A binder for the protein-export chaperone SecB from Pseudomonadales faces a mixed chemical surface. The site is largely β-sheet, with backbone groups available for hydrogen bonding and with nonpolar, polar and charged side chains lying close together. Structures and outcomes here come from computed models of the interface, not from measurements of binding.

Target sequence: MKLSALQLKHYHYSHLQLESVDSEQLVGKEPSSPYWVPSANKIQTTITVGEPETQEVASQYAFVMSLQLSYQEKDFPYKFVVALDGVFVCNEKEELTDSFQHELVVNATSILYSTVREQLLTLSSRQKFGPLMLPSLDFKSLQRADSDKES

Starting minibinder: EEEEEEELEERLREIIRRMAEVYREVREKSSELNLEEFQELLVEVLRENGFKVELFTVDSSSV

Predicted starting complex, target first:
Amino acid sequence: MKLSALQLKHYHYSHLQLESVDSEQLVGKEPSSPYWVPSANKIQTTITVGEPETQEVASQYAFVMSLQLSYQEKDFPYKFVVALDGVFVCNEKEELTDSFQHELVVNATSILYSTVREQLLTLSSRQKFGPLMLPSLDFKSLQRADSDKES
Amino acid sequence: EEEEEEELEERLREIIRRMAEVYREVREKSSELNLEEFQELLVEVLRENGFKVELFTVDSSSV
Repeated sequence: MKLSALQLKHYHYSHLQLESVDSEQLVGKEPSSPYWVPSANKIQTTITVGEPETQEVASQYAFVMSLQLSYQEKDFPYKFVVALDGVFVCNEKEELTDSFQHELVVNATSILYSTVREQLLTLSSRQKFGPLMLPSLDFKSLQRADSDKES
Repeated sequence: EEEEEEELEERLREIIRRMAEVYREVREKSSELNLEEFQELLVEVLRENGFKVELFTVDSSSV
């Protein structure tokens, strides 16, 4: 078995909030399986990637990512707000092309998302409404959000 | 020789130290923030600490 070029070196939650929400709009609602599964297109997802500016070596070897997820729907018994942050190291590539950088971002996002999925499943498993499970997502469609936020 | 590996390791330690400073500052200010405000603060603090910041979203697709 061979180590991945991308390694997660450190992580922690900056936010981790899960609430059970009981409302009239849950009447008659049941999970689609033994799990409550959020609608994939309703999960608010933002990924922040930080690379040191003096970075030719550092950008090839280290970066940080914050994966931010939230969900709140009136016909769903859980609300969550999560920010999971990670430090990643890549030991393989000397050249940082846009395509390779995108691949690293996709893989890093998948690692953090899977971590959040297990955490939320664990936290919810003994809750009144039963286990919450994040759906599998295809992060290949991640796109750089140009922050054209003009003041 | 091994000087390149030691230099890389020191740069990684420096990145971790700078990230700890970023998270400390964000943590001090974020206890009352929603997630969108947290993201804005994180971006601002990262840039102030010498990080180039890129944002990515899950494509909600304009299907």

The 63-residue binder lays two helices on the sheet and pairs a strand with the target's backbone at I47, V49 and E51. Each round mutates the template, meaning the best design so far, and is judged against it.

Round 1 combines M19->E, Y23->L, L55->Q and F56->I, and the predicted effect is neutral. On the binder's strand, I56 keeps its backbone pairing but loses most of the ring's packing, while Q55 trades a backbone bond with target A145 for a hydrogen bond to T48. In the first helix, L23 adds target S14, and E19 sits near the like charge of target D85. The contacts do not explain why these apparent costs are tolerated. The template stands.

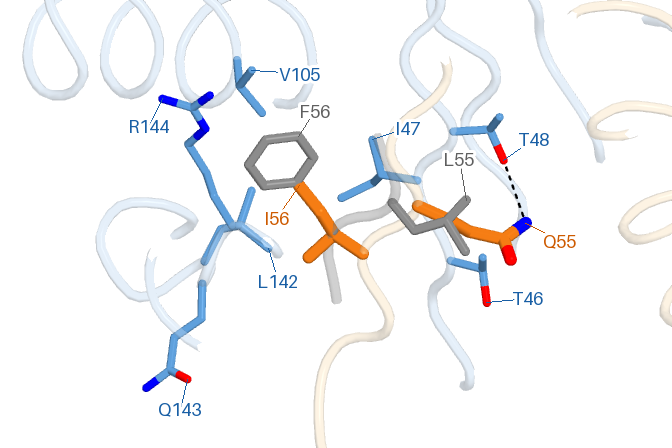
F56->I and L55->Q near target I47, T48 and R144, with old side chains gray, new ones orange and target residues blue. Throughout, dashed lines are the polar contacts of just the one model drawn; the text follows the consensus of the predictions, so the two can differ.

Round 2 tests F56->D, which underperforms in silico and is discarded. The phenylalanine rests against target I47, V49, V105, L142, Q143 and R144, whereas the variant cannot be placed reliably. A short, charged side chain probably suits this mostly nonpolar patch poorly.

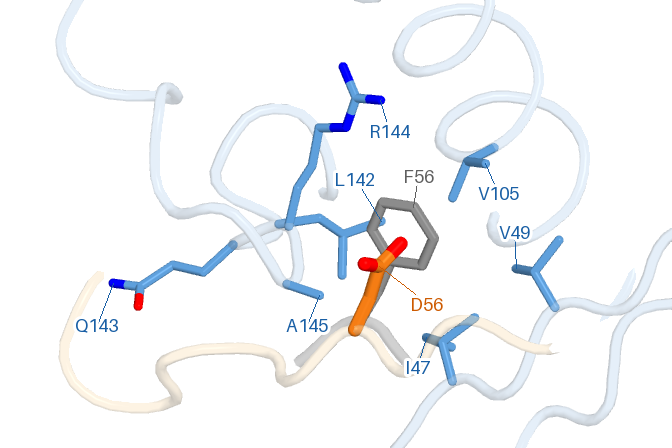
F56->D among target I47, V49, V105 and L142.

In round 3, I16->F and F56->Y leave the prediction level and the template unchanged. Binder Y56 reproduces the phenylalanine's contacts, as a similar ring might. On the first helix, F16 settles against target V87, which isoleucine only grazes.

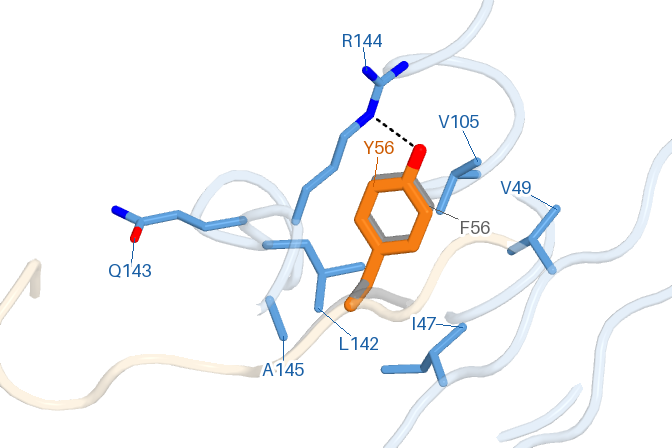
F56->Y beside target I47, V49 and V105.

Round 4 pairs F51->H with D59->Y, for no appreciable predicted change. At the start of the binder's strand, H51 retains target E51 and P52 but lets go of G50. In the tail, Y59 keeps target S141 and loses Q143. Neither mutation is adopted.

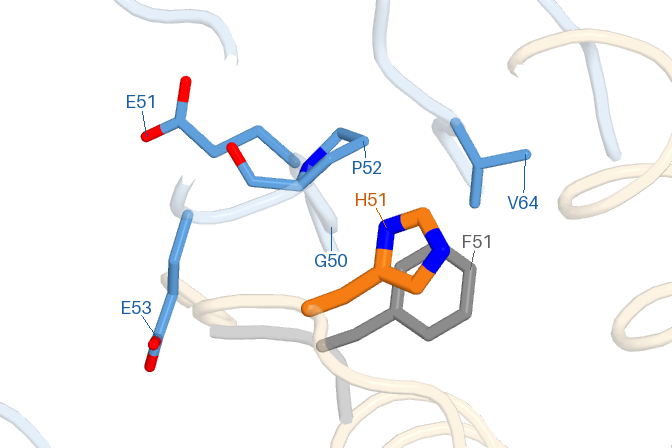
F51->H next to target G50, E51 and P52.

With S30->Y, L35->Y, E54->M and L55->R, round 5 ties the template in silico and is set aside. Binder M54 replaces a salt bridge to target R144 and a hydrogen bond to Q101 with packing, and binder R55 loses contact with target T48. On the second helix, Y35 hydrogen-bonds to the backbone of target Q68, while Y30 has no lasting partner. Gains and losses may cancel.

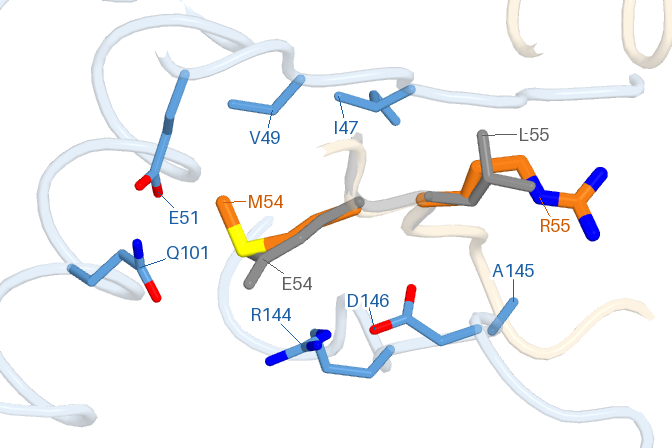
E54->M and L55->R with target E51, Q101, R144 and A145.

Round 6 makes E54->K, and the variant is expected to be a stronger binder. This strand position lies between opposite target charges, E51 and R144. Glutamate forms a salt bridge with R144 while sitting near E51; lysine reverses the arrangement and keeps the hydrogen bonds to target V49 and Q101. Either residue has one like-charged neighbor, so the result suggests that E51 is the more rewarding partner. K54 enters the template.

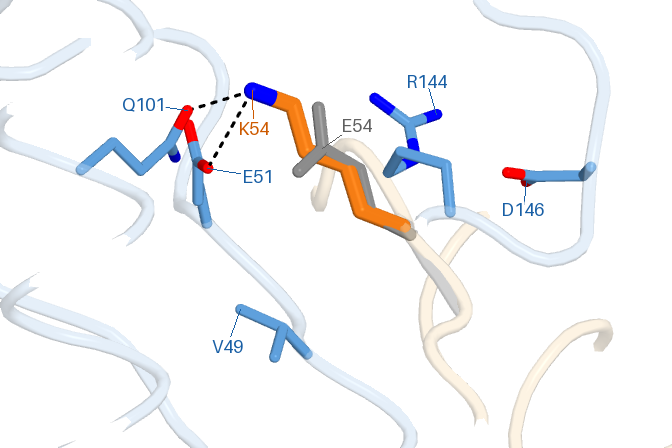
E54->K with target E51, Q101 and R144.

Round 7 brings Y23->M, Q39->D, L42->F and S60->T, a predicted loss. Binder M23 spreads across target H12, V64 and D85 through V87, and binder F42 adds target S66. D39 bonds to target Q68 in place of T48 and leaves T46, while T60 has no steady partner. Broader packing is evidently no guarantee, but no single mutation can be blamed. All are dropped.

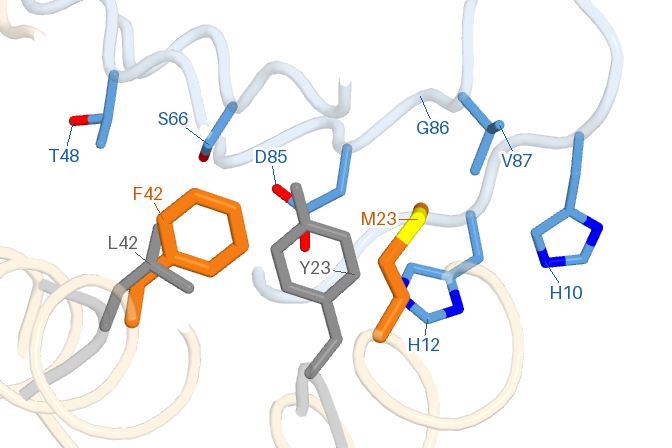
Y23->M and L42->F near target H12, T48, S66 and D85.

Round 8, with L8->F, R11->E, F51->E and V58->G, is far less likely to bind, by the model, and is rejected. No dependable complex emerges. In the template, L8 lies against target V57 and Q60, F51 against target G50 through P52, and V58 against target T45 and F139; R11 is peripheral. Removing nonpolar contacts and placing an acid beside target E51 may both contribute.

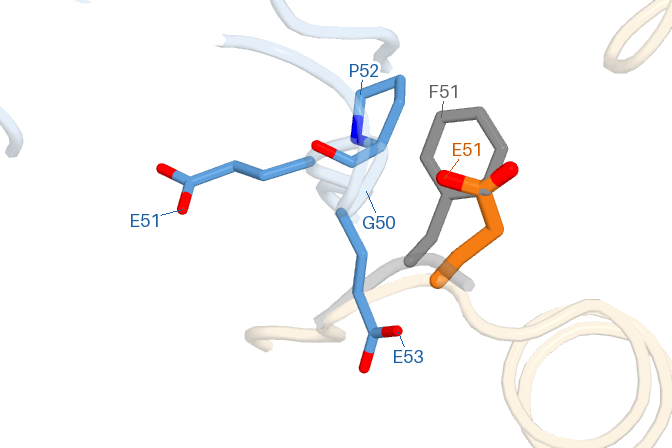
Binder F51->E beside target G50, E51, P52 and E53.

For L46->R in round 9, the predicted effect is strongly negative. This second-helix leucine only brushes target T48, G50 and V64, yet the arginine variant has no trustworthy placement. A long, charged side chain may be hard to accommodate where helix meets sheet. Leucine stays.

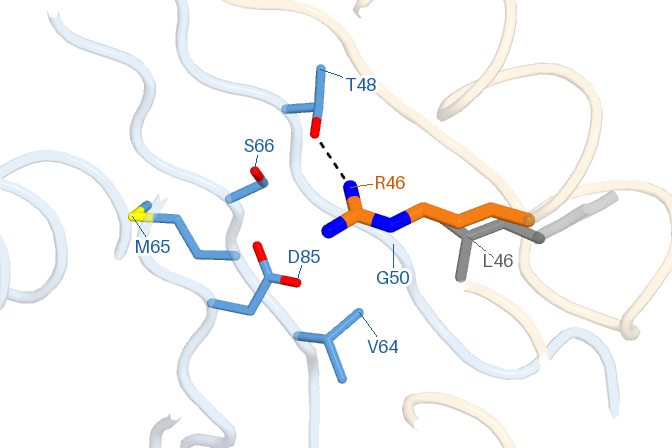
L46->R near target T48, G50 and V64.

Round 10 joins Y23->L and F38->Y, and outperforms the template in silico by a wide margin. Where Y23 packs only against target D85, L23 also covers V64 and G86 and makes a backbone hydrogen bond to H12. On the second helix, F38 touches target Q68 alone; Y38 adds S14, H15 and A83, with hydrogen bonds to S66 and D85 made possible by its hydroxyl. Credit cannot be divided, and L23 also appears in the neutral first round. Both mutations carry forward.

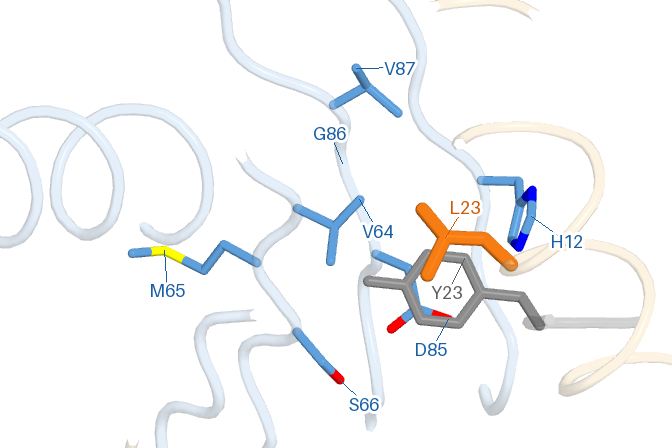
Y23->L with target H12, V64, D85 and G86.

Round 11 tries F51->I, which is about as likely to bind, by the model. Isoleucine holds target G50 and E51 while losing P52, suggesting that a ring is dispensable here. The template keeps F51.

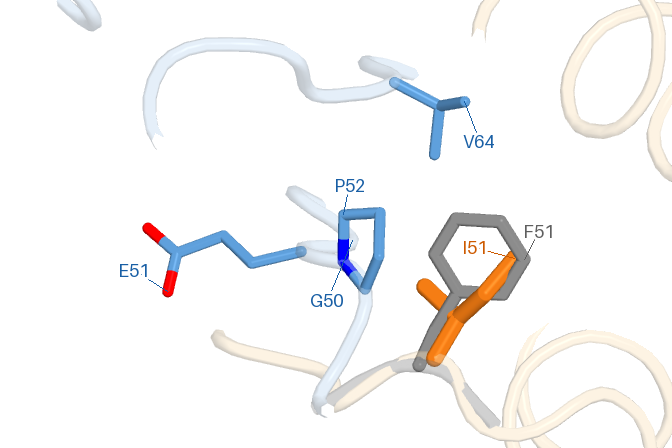
F51->I alongside target G50, E51 and P52.

L46->V in round 12 is expected to give a weaker binder and is not retained. In the current template, L46 packs against target V64. The shorter valine loses that contact, and the backbone bond from binder G50 to target E53 disappears. Reach therefore seems to matter as well as nonpolar character.

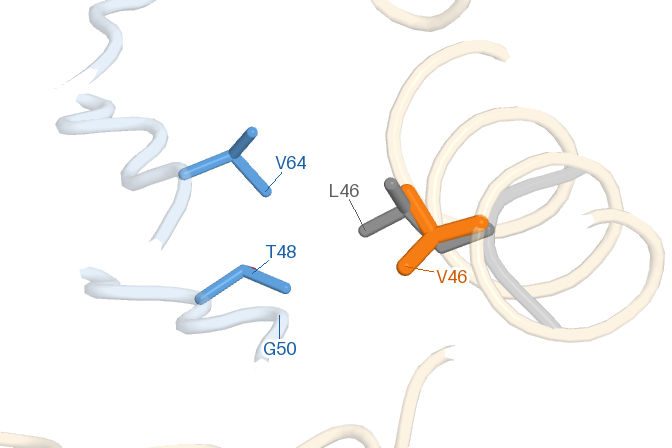
L46->V near target T48, G50 and V64.

Round 13 introduces I15->Y, with neither a predicted gain nor a loss. The first-helix isoleucine scarcely reaches target A62, whereas tyrosine contacts P52, E56 and A62 and hydrogen-bonds to Q55 and the T54 backbone. Why this brings no advantage is unclear. The template is unchanged.

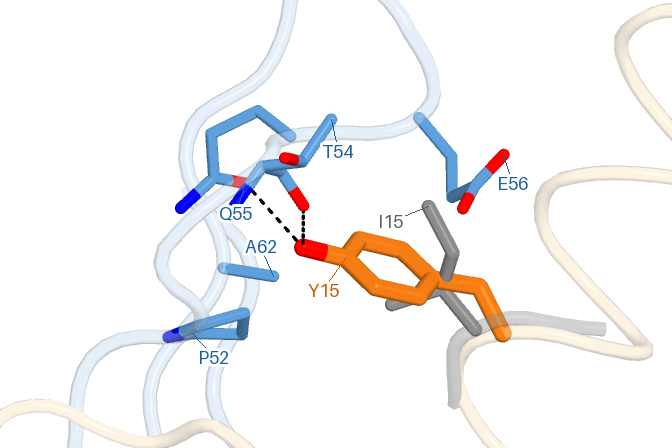
I15->Y among target P52, T54, Q55, E56 and A62.

Round 14 combines E7->D, Y38->R, K52->R and S60->K, and the predicted effect is positive. Binder R38 gives up the bonds to target S66 and D85 for one to S14, still resting on H15 and A83. In the tail, K60 gains a hydrogen bond to the backbone of target I43. Binder R52 preserves the strand pairing, and D7 stays off the interface. All four join the template, their separate contributions unresolved.

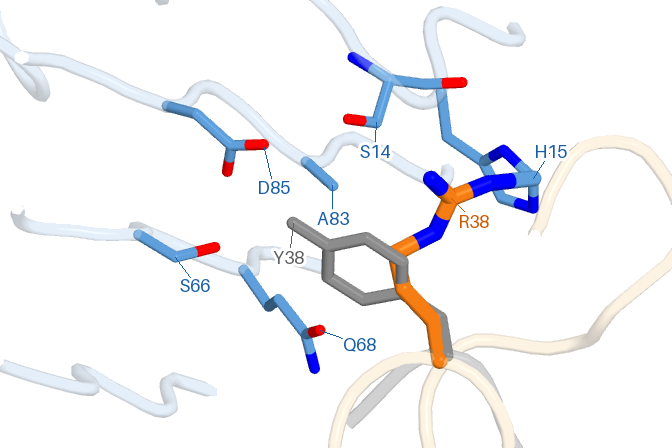
Y38->R with target S14, H15, S66, A83 and D85.

In round 15, L12->M and L46->D produce a large predicted loss and are discarded. Template L12 contacts target A58 and V89, and L46 contacts target V64, but the variant's position is too uncertain to interpret. Charge at binder position 46 is the likelier cause, given round 9, although methionine may contribute.

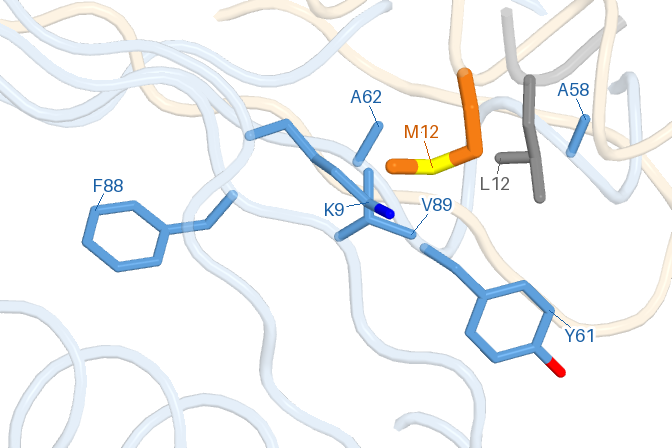
L12->M near target A58, A62 and V89, with the variant laid onto the template's pose.

Round 16 makes S61->D, which matches the template in silico and is not kept. Neither side chain at this tail position engages the target steadily, and the loss of contact between binder L12 and target A58 has no evident cost.

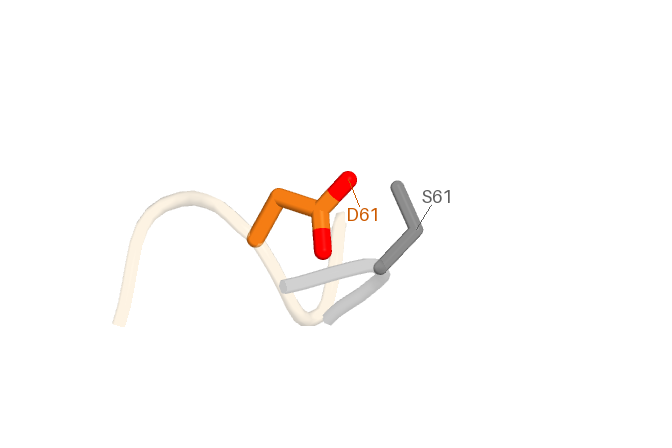
S61->D, with the template laid onto the new pose and no target residue close enough to draw.

The best design is that of round 14, carrying E7->D, Y23->L, F38->R, K52->R, E54->K and S60->K. It far outperforms the start in silico, and its interface is predicted with confidence.

Final sequence: EEEEEEDLEERLREIIRRMAEVLREVREKSSELNLEERQELLVEVLRENGFRVKLFTVDKSSV

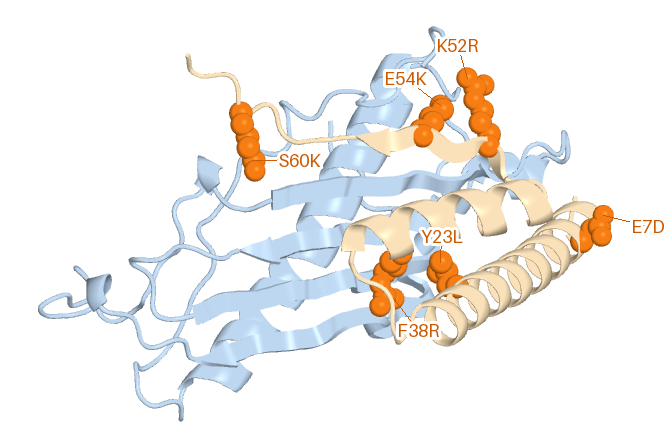
The final complex, with SecB pale blue, the binder pale orange and side chains that differ from the start as orange spheres.

The predictions favor a binder that extends SecB's sheet through the backbone of positions 52, 54 and 56. Along this strand, they favor lysine at 54, beside target E51, and a hydrophobic residue at 56, where phenylalanine or tyrosine covers the patch around target I47, V49 and V105. Position 51 accepts several uncharged side chains.

On the sheet's face, nonpolar binder residues at 12, 16, 19 and 23 cover the region around target V64, V87 and V89, and leucine is the best residue tried at 46. The leading designs pair L23 with tyrosine or arginine at 38, both able to pack and hydrogen-bond. The predictions disfavor charge or a shorter side chain at 46, aspartate at 56 and, less certainly, glutamate at 51. Extra contacts alone do not ensure a predicted gain.